# Side-chain changes in a nanobody against a FeoC domain protein

The target was a transcriptional regulator HTH-type FeoC domain-containing protein from Sutterella sp. AM11-39, possibly represented here by a single domain. The binder was a nanobody (VHH), numbered sequentially along its chain rather than by an antibody convention.

Target sequence: MSLLMDIQDYLRRYGTATQPELAQQFRTTFEMVEMVAETLRTKGKVRFTKVLPACASGACSGSCAQTPKHDEGKRVPVRVYEWIGTKP

Starting nanobody: QVQLVESGGGSAQPGGSLRLSCAVSGSGFTLMTSGWFRQAPGKQRELVARINSESGHINYADSVKGRFTISRDNGWNTVYLQSNSLKPEDSAVYYCNVRVLPAGQTLLTDYWGQGTQVTVSS

Predicted starting complex, target first:
């Protein structure tokens, strides 16, 4: 079945999802998720963004220099897709 | 850990208004979406309104467009649903929902409130 329709329906239902979330949900690759999401973006239905994970201590008011060393090196932004279509 | 506390439900007359509130507390997460769902007896839970944290984009169910307004209080992590021109068919249990990205994770997690009853008399 169409991965495009599956990802579209998921995003319409939940509003947002991460790239790893969609890859896991639909048993596919990050690459395939990005390709489908790009199609939805060009149709004006999805917005791409990147979100830094919160610090374990709560609010990240800038740098998380106080976090453990391994967390600092692993604070990679997470690719997030937001539904911006006219229907939920 | 995320905790949700809903308030503001109750009874209203047709054409009346209610304002629902959902206080979101806890730490170690980034709020990604906030919203309201509702469920009437014998029906499936349905989206009422949702707001995306990053873009501010808002979606409403067709049945509430023009009557309900979702908003957030920037300083208090509280999400509101102003429900105007209420109809008997709006009677349902209303659930606050948030999707968050927990610290150290790459998958979003849903949290739900306990539900608050809204009853619109005929």
């Amino acid at each position: 079945m169409s991965l495009l329709m599956d990802i579209q329906d998921y995003l319409r239902r939940y509003g947002t999802a991460t790239q790893p979330e969609l890859a896991q949900q639909f048993r596919t690759t990050f690459e395939m998720v990005e390709m489908v999401a790009e199609t939805l973006r060009t149709k004006g239905k999805v917005r791409f963004t990147k979100v830094l994970p919160a610090c374990a201590s709560g609010a990240c008011s800038g740098s998380c220099a106080q976090t453990p060393k391994h967390d600092e090196g692993k604070r990679v932004p997470v690719r997030v897709y937001e539904w911006i279509g006219t229907k939920p | 850990q995320v905790q949700l506390v809903e308030s503001g439900g109750g009874s209203a007359q047709p054409g009346g208004s209610l304002r629902l509130s959902c206080a979101v507390s806890g730490s170690g997460f980034t709020l990604m979406t906030s919203g309201w769902f509702r469920q009437a007896p014998g029906k499936q839970r349905e989206l009422v309104a949702r707001i995306n944290s990053e873009s501010g984009h808002i979606n409403y169910a067709d049945s509430v467009k023009g009557r309900f307004t979702i908003s957030r209080d920037n300083g208090w992590n509280t999400v509101y649903l102003q429900s105007n021109s209420l109809k008997p068919e709006d009677s349902a249990v209303y659930y606050c929902n948030v999707r968050v990205l927990p610290a150290g994770q790459t998958l979003l997690t849903d949290y739900w409130g306990q539900g608050t009853q809204v009853t619109v008399s005929s």

The site on the target included helical residues (Y10 to Y14, P20, E21, Q24), strand residues (T16 to T18, R47, T49, V51, V78, V80, E82, W83) and loops (around G15, L52 to G58, and I84 to P88). All structures and binding effects below are model predictions, and experiments might show otherwise. Each round changed the best nanobody so far, called the template, and compared the variant with it.

## Round 1: S27->V

Binder S27, in CDR1, only grazed target S57 and G58. Valine made no appreciable difference to predicted binding, and the template was kept. V27 rested against target G58, a peripheral contact that apparently added little.

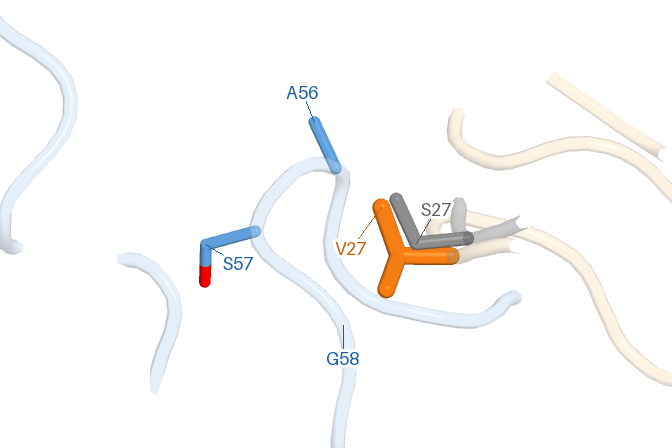
S27->V near target A56, S57 and G58, with the old side chain gray, the new one orange and target residues blue. Each close-up shows one of several predicted models, with close polar atoms joined by dashes; only those that persist from model to model count as bonds in the text.

## Round 2: L107->F

In CDR3, binder L107 lay against target P20 and E21. The phenylalanine variant ranked level with the template and was not retained. Its ring also reached target Q24, and binder L108 gained a backbone hydrogen bond to target E21. Covering more of this largely polar helix surface seemed to bring no net benefit.

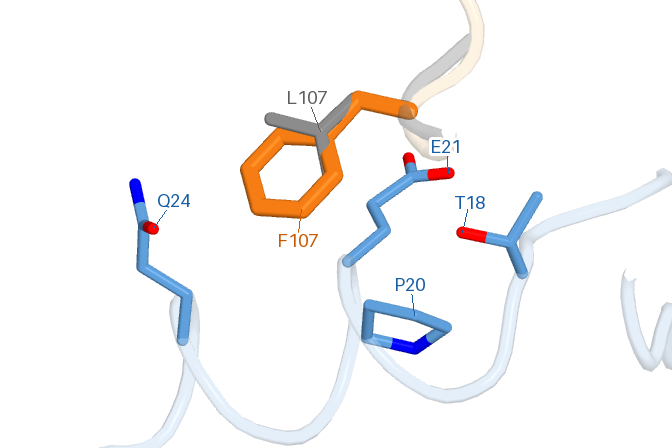
L107->F beside target T18, P20, E21 and Q24.

## Round 3: S55->Q

Binder S55, in CDR2, formed a hydrogen bond with target E82. Glutamine was predicted to weaken binding and was discarded. Q55 leaned on target R47 instead, while binder N52 picked up a hydrogen bond to target E82. The short serine probably placed its hydroxyl at a distance from the carboxylate that the longer amide could not match.

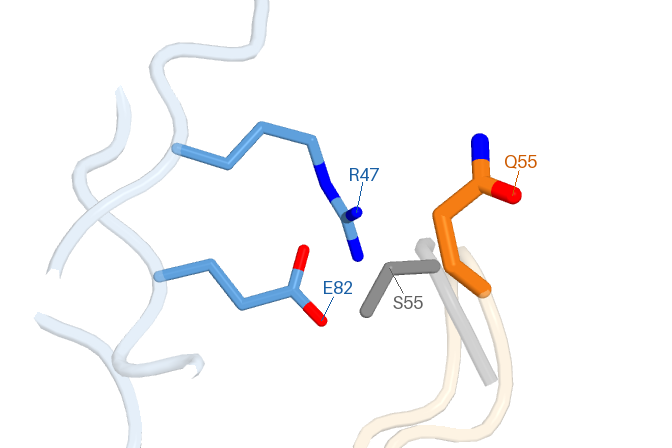
S55->Q with target R47 and E82.

## Round 4: R99->G

Binder R99, in CDR3, lay against target Y14, hydrogen-bonded to the backbone of target T16 and formed a salt bridge with target E21. Glycine brought a large predicted loss, so arginine stayed. G99 made no lasting contact with the target. Removing the side chain likely cost packing, hydrogen bonding and charge pairing at once, and may also have loosened the loop.

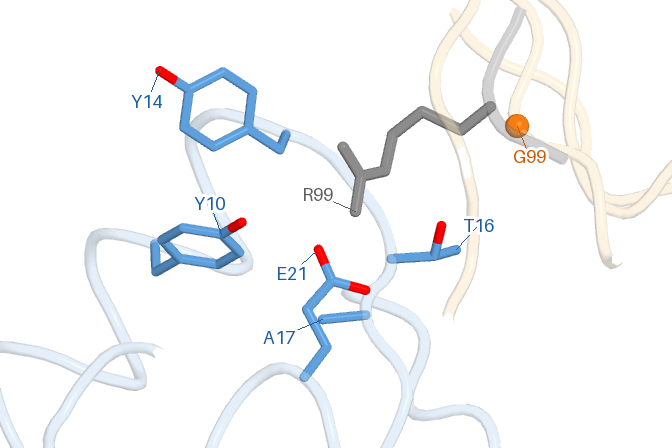
R99->G among target Y10, Y14, T16, A17 and E21.

## Round 5: M32->R, E54->Q, L107->I and L108->M

Binder M32 (CDR1) touched target V51 and V80, and binder E54 (CDR2) touched target V51. In CDR3, L107 met target P20 and E21, while L108 covered target T16, A17 and T18.

The variant ranked far worse and was dropped. It could not be placed reliably on the target, leaving its contacts unknown. A charged arginine facing valines was a plausible liability, but no single change could be blamed.

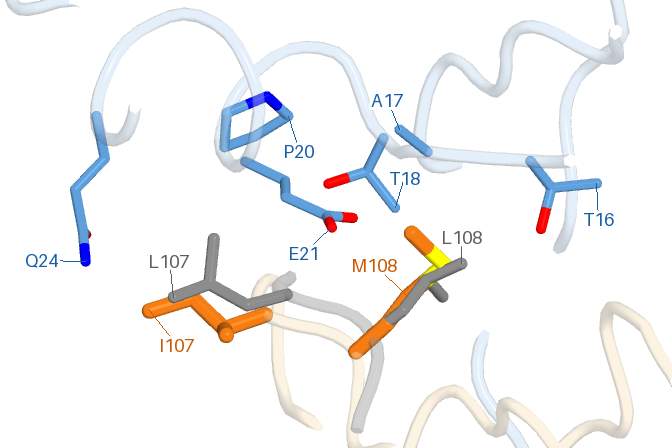
L108->M and L107->I, with the variant laid onto the earlier design's pose, near target T16 to T18, P20, E21 and Q24.

## Round 6: S55->R

Arginine replaced binder S55, the hydrogen-bond partner of target E82. The result was a predicted loss, and the template stood. R55 settled against target R47, bringing like charges together, and binder N52 again bonded to target E82. Repulsion may have contributed, but neutral glutamine had also ranked worse, so losing the well-placed hydroxyl was the likelier common cause.

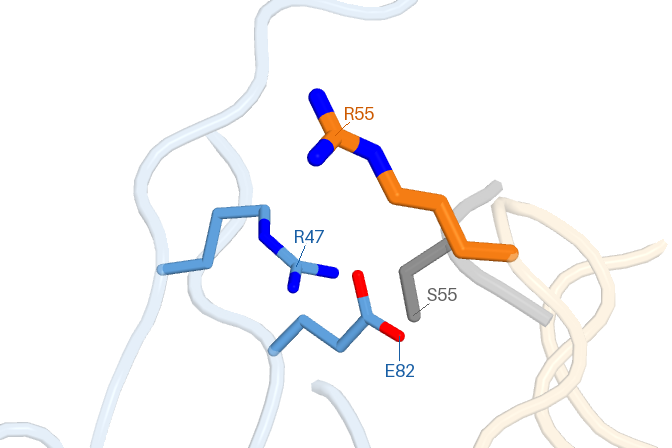
S55->R with target R47 and E82.

## Round 7: S27->L, S55->F, N59->S and L101->F

Binder S27 brushed target S57 and G58, and binder S55 bonded to target E82. Binder N59 (CDR2) hydrogen-bonded to the target G85 backbone and touched target P88, while binder L101 (CDR3) contacted target V78.

Together the changes were predicted to weaken binding greatly, and none was kept. L27 remained marginal. F55 lay against target R47, T49 and E82 without a hydrogen bond, and S59 only skimmed target P88. F101 spread over target T18, V51, P53 and V78, while binder T30 lost target V51. The added aromatic contact apparently failed to offset the lost hydrogen bonds, although the effects could not be separated.

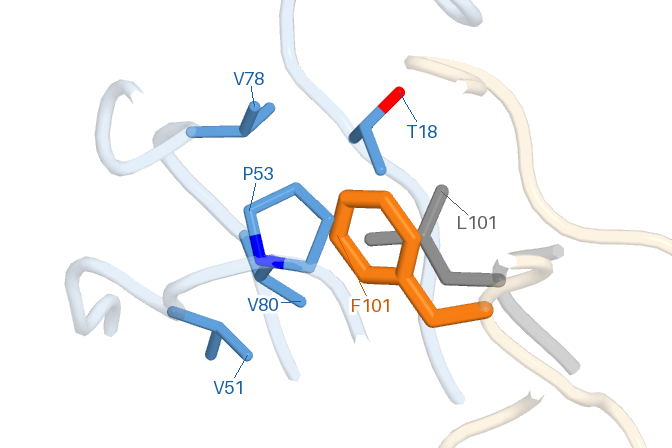
L101->F among target T18, V51, P53, V78 and V80.

## Round 8: G28->W, E54->N, S55->H and R99->Y

Binder G28 (CDR1) lightly touched target A54, C55, A56 and G58, and binder E54 met target V51. Binder S55 bonded to target E82, and binder R99 engaged target Y14, T16 and E21.

A large predicted loss followed, leaving the template in place. No trustworthy binding arrangement emerged. Replacing R99 and S55, each costly in earlier rounds, could have sufficed, so little was learned about the other changes.

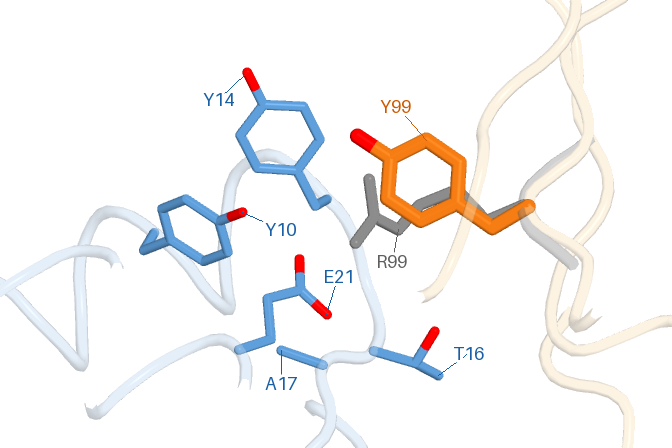
R99->Y, with the variant laid onto the earlier design's pose, near target Y10, Y14, T16, A17 and E21.

## Round 9: S27->Y

Tyrosine replaced binder S27, which sat loosely by target S57 and G58. Predicted binding was essentially unchanged, and serine remained. Like valine, Y27 contacted target G58, suggesting that side-chain size mattered little at this edge.

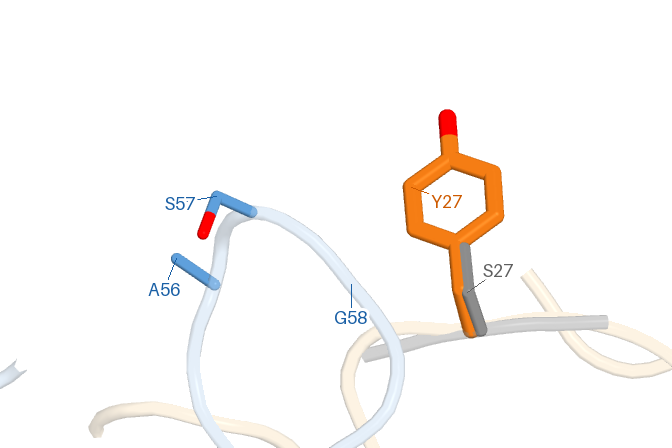
S27->Y near target A56, S57 and G58.

## Round 10: L107->V

Binder L107, against target P20 and E21, was shortened to valine. This variant ranked better and became the template. V107 touched only target E21, and binder T30 lost its close contact with target V51. The contacts did not explain the gain, though a beta-branched residue may have suited the local shape of CDR3.

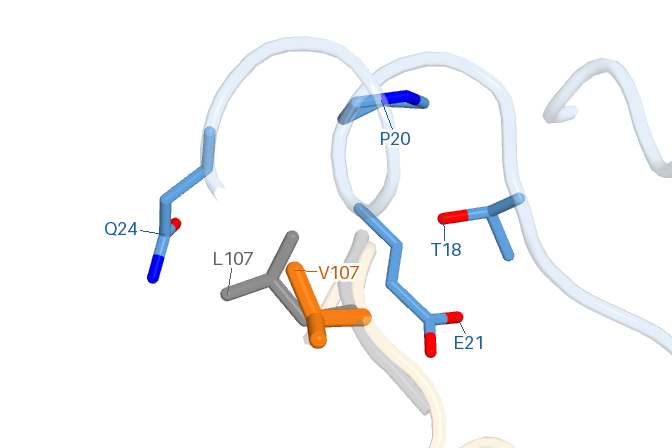
L107->V beside target T18, P20, E21 and Q24.

## Round 11: T33->H, H57->F, A103->Q and V107->Y

Binder T33 (CDR1) touched target T16, and binder H57 (CDR2) touched target I84. In CDR3, A103 met target A54 and V107 met target E21.

The combination was predicted to weaken binding and was set aside. H33 added target G15, F57 kept target I84, and Q103 added target A56. Y107 extended to target P20 and Q24, hydrogen-bonding to the latter. Binder T30 and L108 gained contact with target V51 and A17, respectively. However, binder R50 lost target Y14 and its bond to the target R12 backbone, and binder N59 lost its bond to target G85. The bulkier residues may collectively have shifted CDR2 away from these backbone partners.

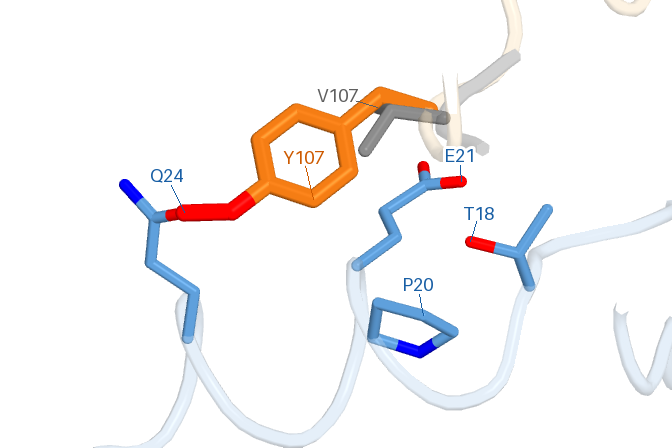
V107->Y beside target T18, P20, E21 and Q24.

## Round 12: R50->P

Binder R50, in CDR2, hydrogen-bonded to the backbone of target R12 and R13 and lay against target Y14 and G15. With proline the design ranked far worse, and arginine was retained. P50 had no persistent target contact, binder L47 in the framework lost target P88, and binder N59 lost its bond to target G85. Arginine probably anchored this side by donating hydrogen bonds to carbonyls at the helix end. Proline could not do so and may also have distorted the binder's strand.

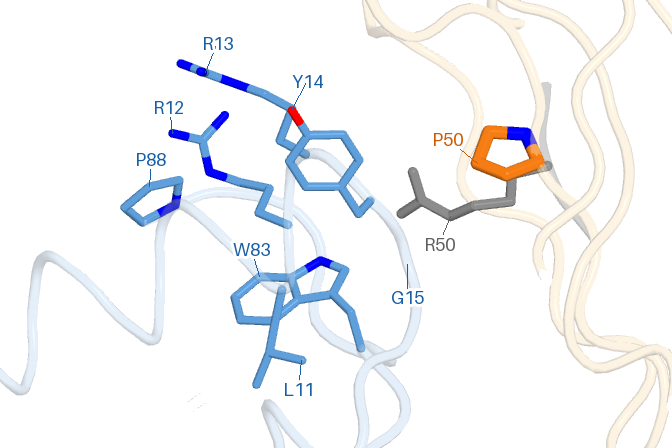
R50->P near target L11 to G15, W83 and P88.

## Round 13: T30->I

Binder T30, in CDR1, now made only glancing contact with target V51, L52, P53 and A54. Isoleucine gave neither a predicted gain nor a loss and was not adopted. I30 reached target C55 and A56, in a loop that was perhaps too flexible to reward the contact.

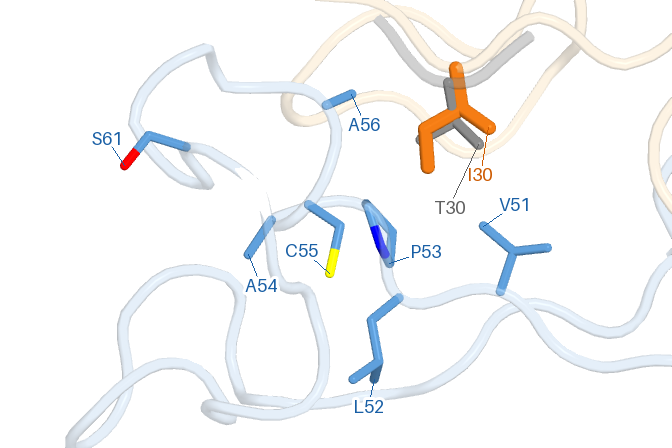
T30->I near target V51 to A56 and S61.

## Round 14: T33->L

Binder T33 rested against target T16. Leucine was predicted to strengthen binding and entered the template. L33 covered both target G15 and T16. Elsewhere, binder E54 formed a salt bridge with target R47 while approaching the like-charged target E82, and binder R50 lost contact with target Y14. A nonpolar side chain plausibly fitted well over the surface left open by the glycine. Histidine had reached the same residues in round 11, but its own effect there was unknown.

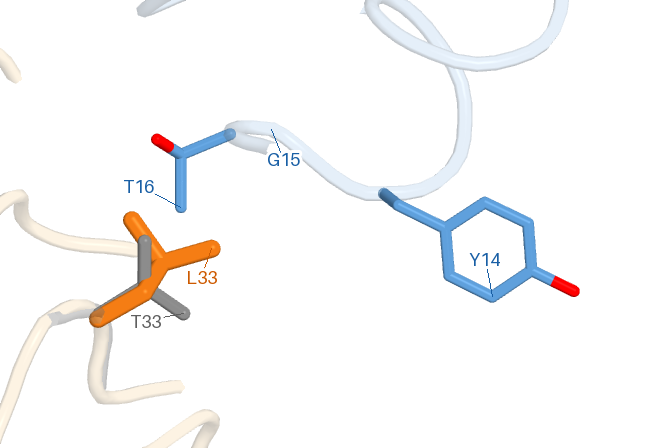
T33->L against target Y14, G15 and T16.

## Round 15: T30->I, N52->L, E54->N and Q105->S

Binder T30 skimmed target V51 to A54, and binder N52 (CDR2) touched target E82. Binder E54 lay between opposite charges, paired with target R47 but close to target E82. Binder Q105 (CDR3) grazed target P53.

The set produced a predicted gain and was carried forward whole. I30 lay against target V51, P53 and A54, and binder L52 against target G15, T16 and E82. N54 met target T49, while S105 had no sustained contact. Binder H57 gained hydrogen bonds to the backbone of target I84 and G85. More nonpolar contact and relief of repulsion near target E82 were both plausible causes. No change could be credited individually, and T30->I alone had been neutral on the previous template.

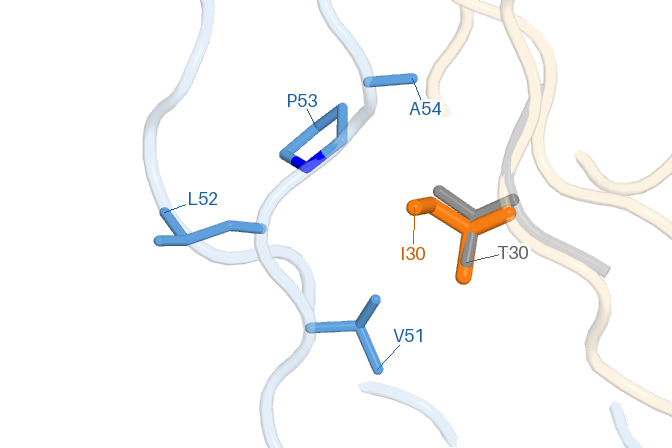
T30->I beside target V51, L52, P53 and A54.

## Round 16: T106->I

Binder T106, in CDR3, touched target P20 and hydrogen-bonded through its backbone to target T18. Isoleucine left the ranking much as it was, and threonine stayed. I106 kept both interactions and added target V78, and binder N54 bonded to target E82. Meanwhile, binder I30 exchanged target V51, P53 and A54 for C55. These shifts may have cancelled out, and the backbone bond evidently did not require threonine.

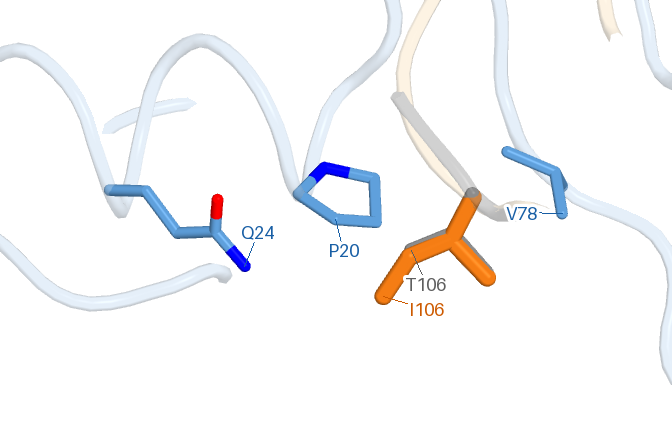
T106->I near target P20, Q24 and V78.

## Round 17: V107->I

Binder V107 contacted target E21. Isoleucine had no clear effect on predicted binding, so the template was unchanged. I107 made the same contact, consistent with either beta-branched residue suiting the position.

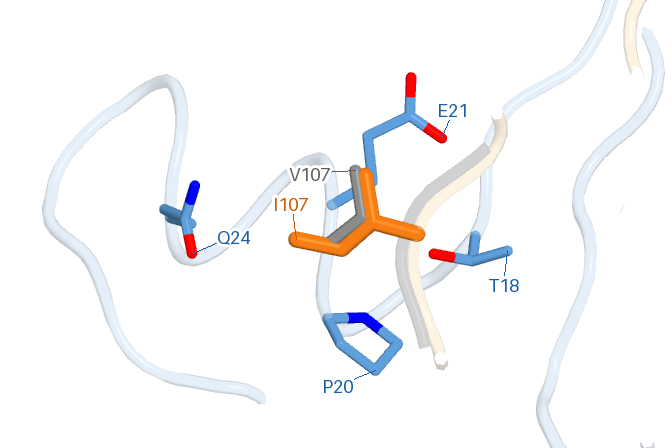
V107->I beside target T18, P20, E21 and Q24.

## Round 18: M32->L

Binder M32 spanned target V51 and V80. The leucine variant ranked on a par with the template and was not taken up. L32 retained only target V80, binder R99 gained contact with target T16, and binder I30 lost target P53. Leucine probably preserved enough nonpolar character despite its shorter reach.

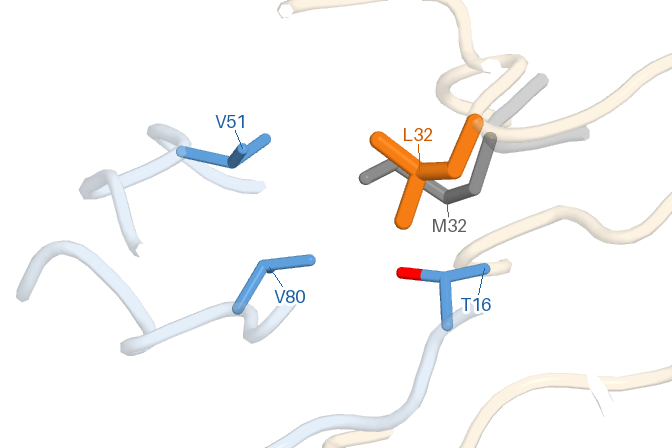
M32->L near target T16, V51 and V80.

## The final design

The best design was the template from round 15, carrying T30->I, T33->L, N52->L, E54->N, Q105->S and L107->V. It ranked far better than the starting nanobody, and its interface was predicted with confidence.

Final nanobody: QVQLVESGGGSAQPGGSLRLSCAVSGSGFILMLSGWFRQAPGKQRELVARILSNSGHINYADSVKGRFTISRDNGWNTVYLQSNSLKPEDSAVYYCNVRVLPAGSTVLTDYWGQGTQVTVSS

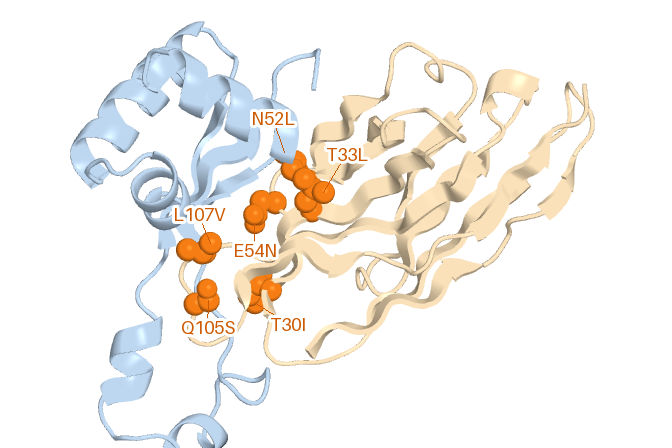
The whole final complex, with the target pale blue, the binder pale orange and side chains that differ from the start shown as orange spheres.

## What the predictions favored

The predictions favored keeping the binder's polar anchors: R99 against target Y14, T16 and E21, R50 at the backbone of target R12 and R13, and a small hydroxyl at position 55 for target E82. Binder H57 and N59 bonded to the target's I84 and G85 backbone region, though neither was changed alone.

Around these anchors, moderately sized nonpolar side chains were favored on the binder: leucine at 33 over target G15 and T16, valine or isoleucine at 107 beside target E21, and methionine or leucine at 32 against target V80. Binder L101 and L108 supplied further contact with the target's strands. Binder I30, L52, N54 and S105 were supported only as a group.

The changes to avoid were removing either anchoring arginine and placing a long side chain at binder position 55, particularly a positive one beside target R47. Extra contact from binder position 27, or from an aromatic ring at 107, brought no predicted gain, and combinations that added bulk while losing hydrogen bonds ranked worse.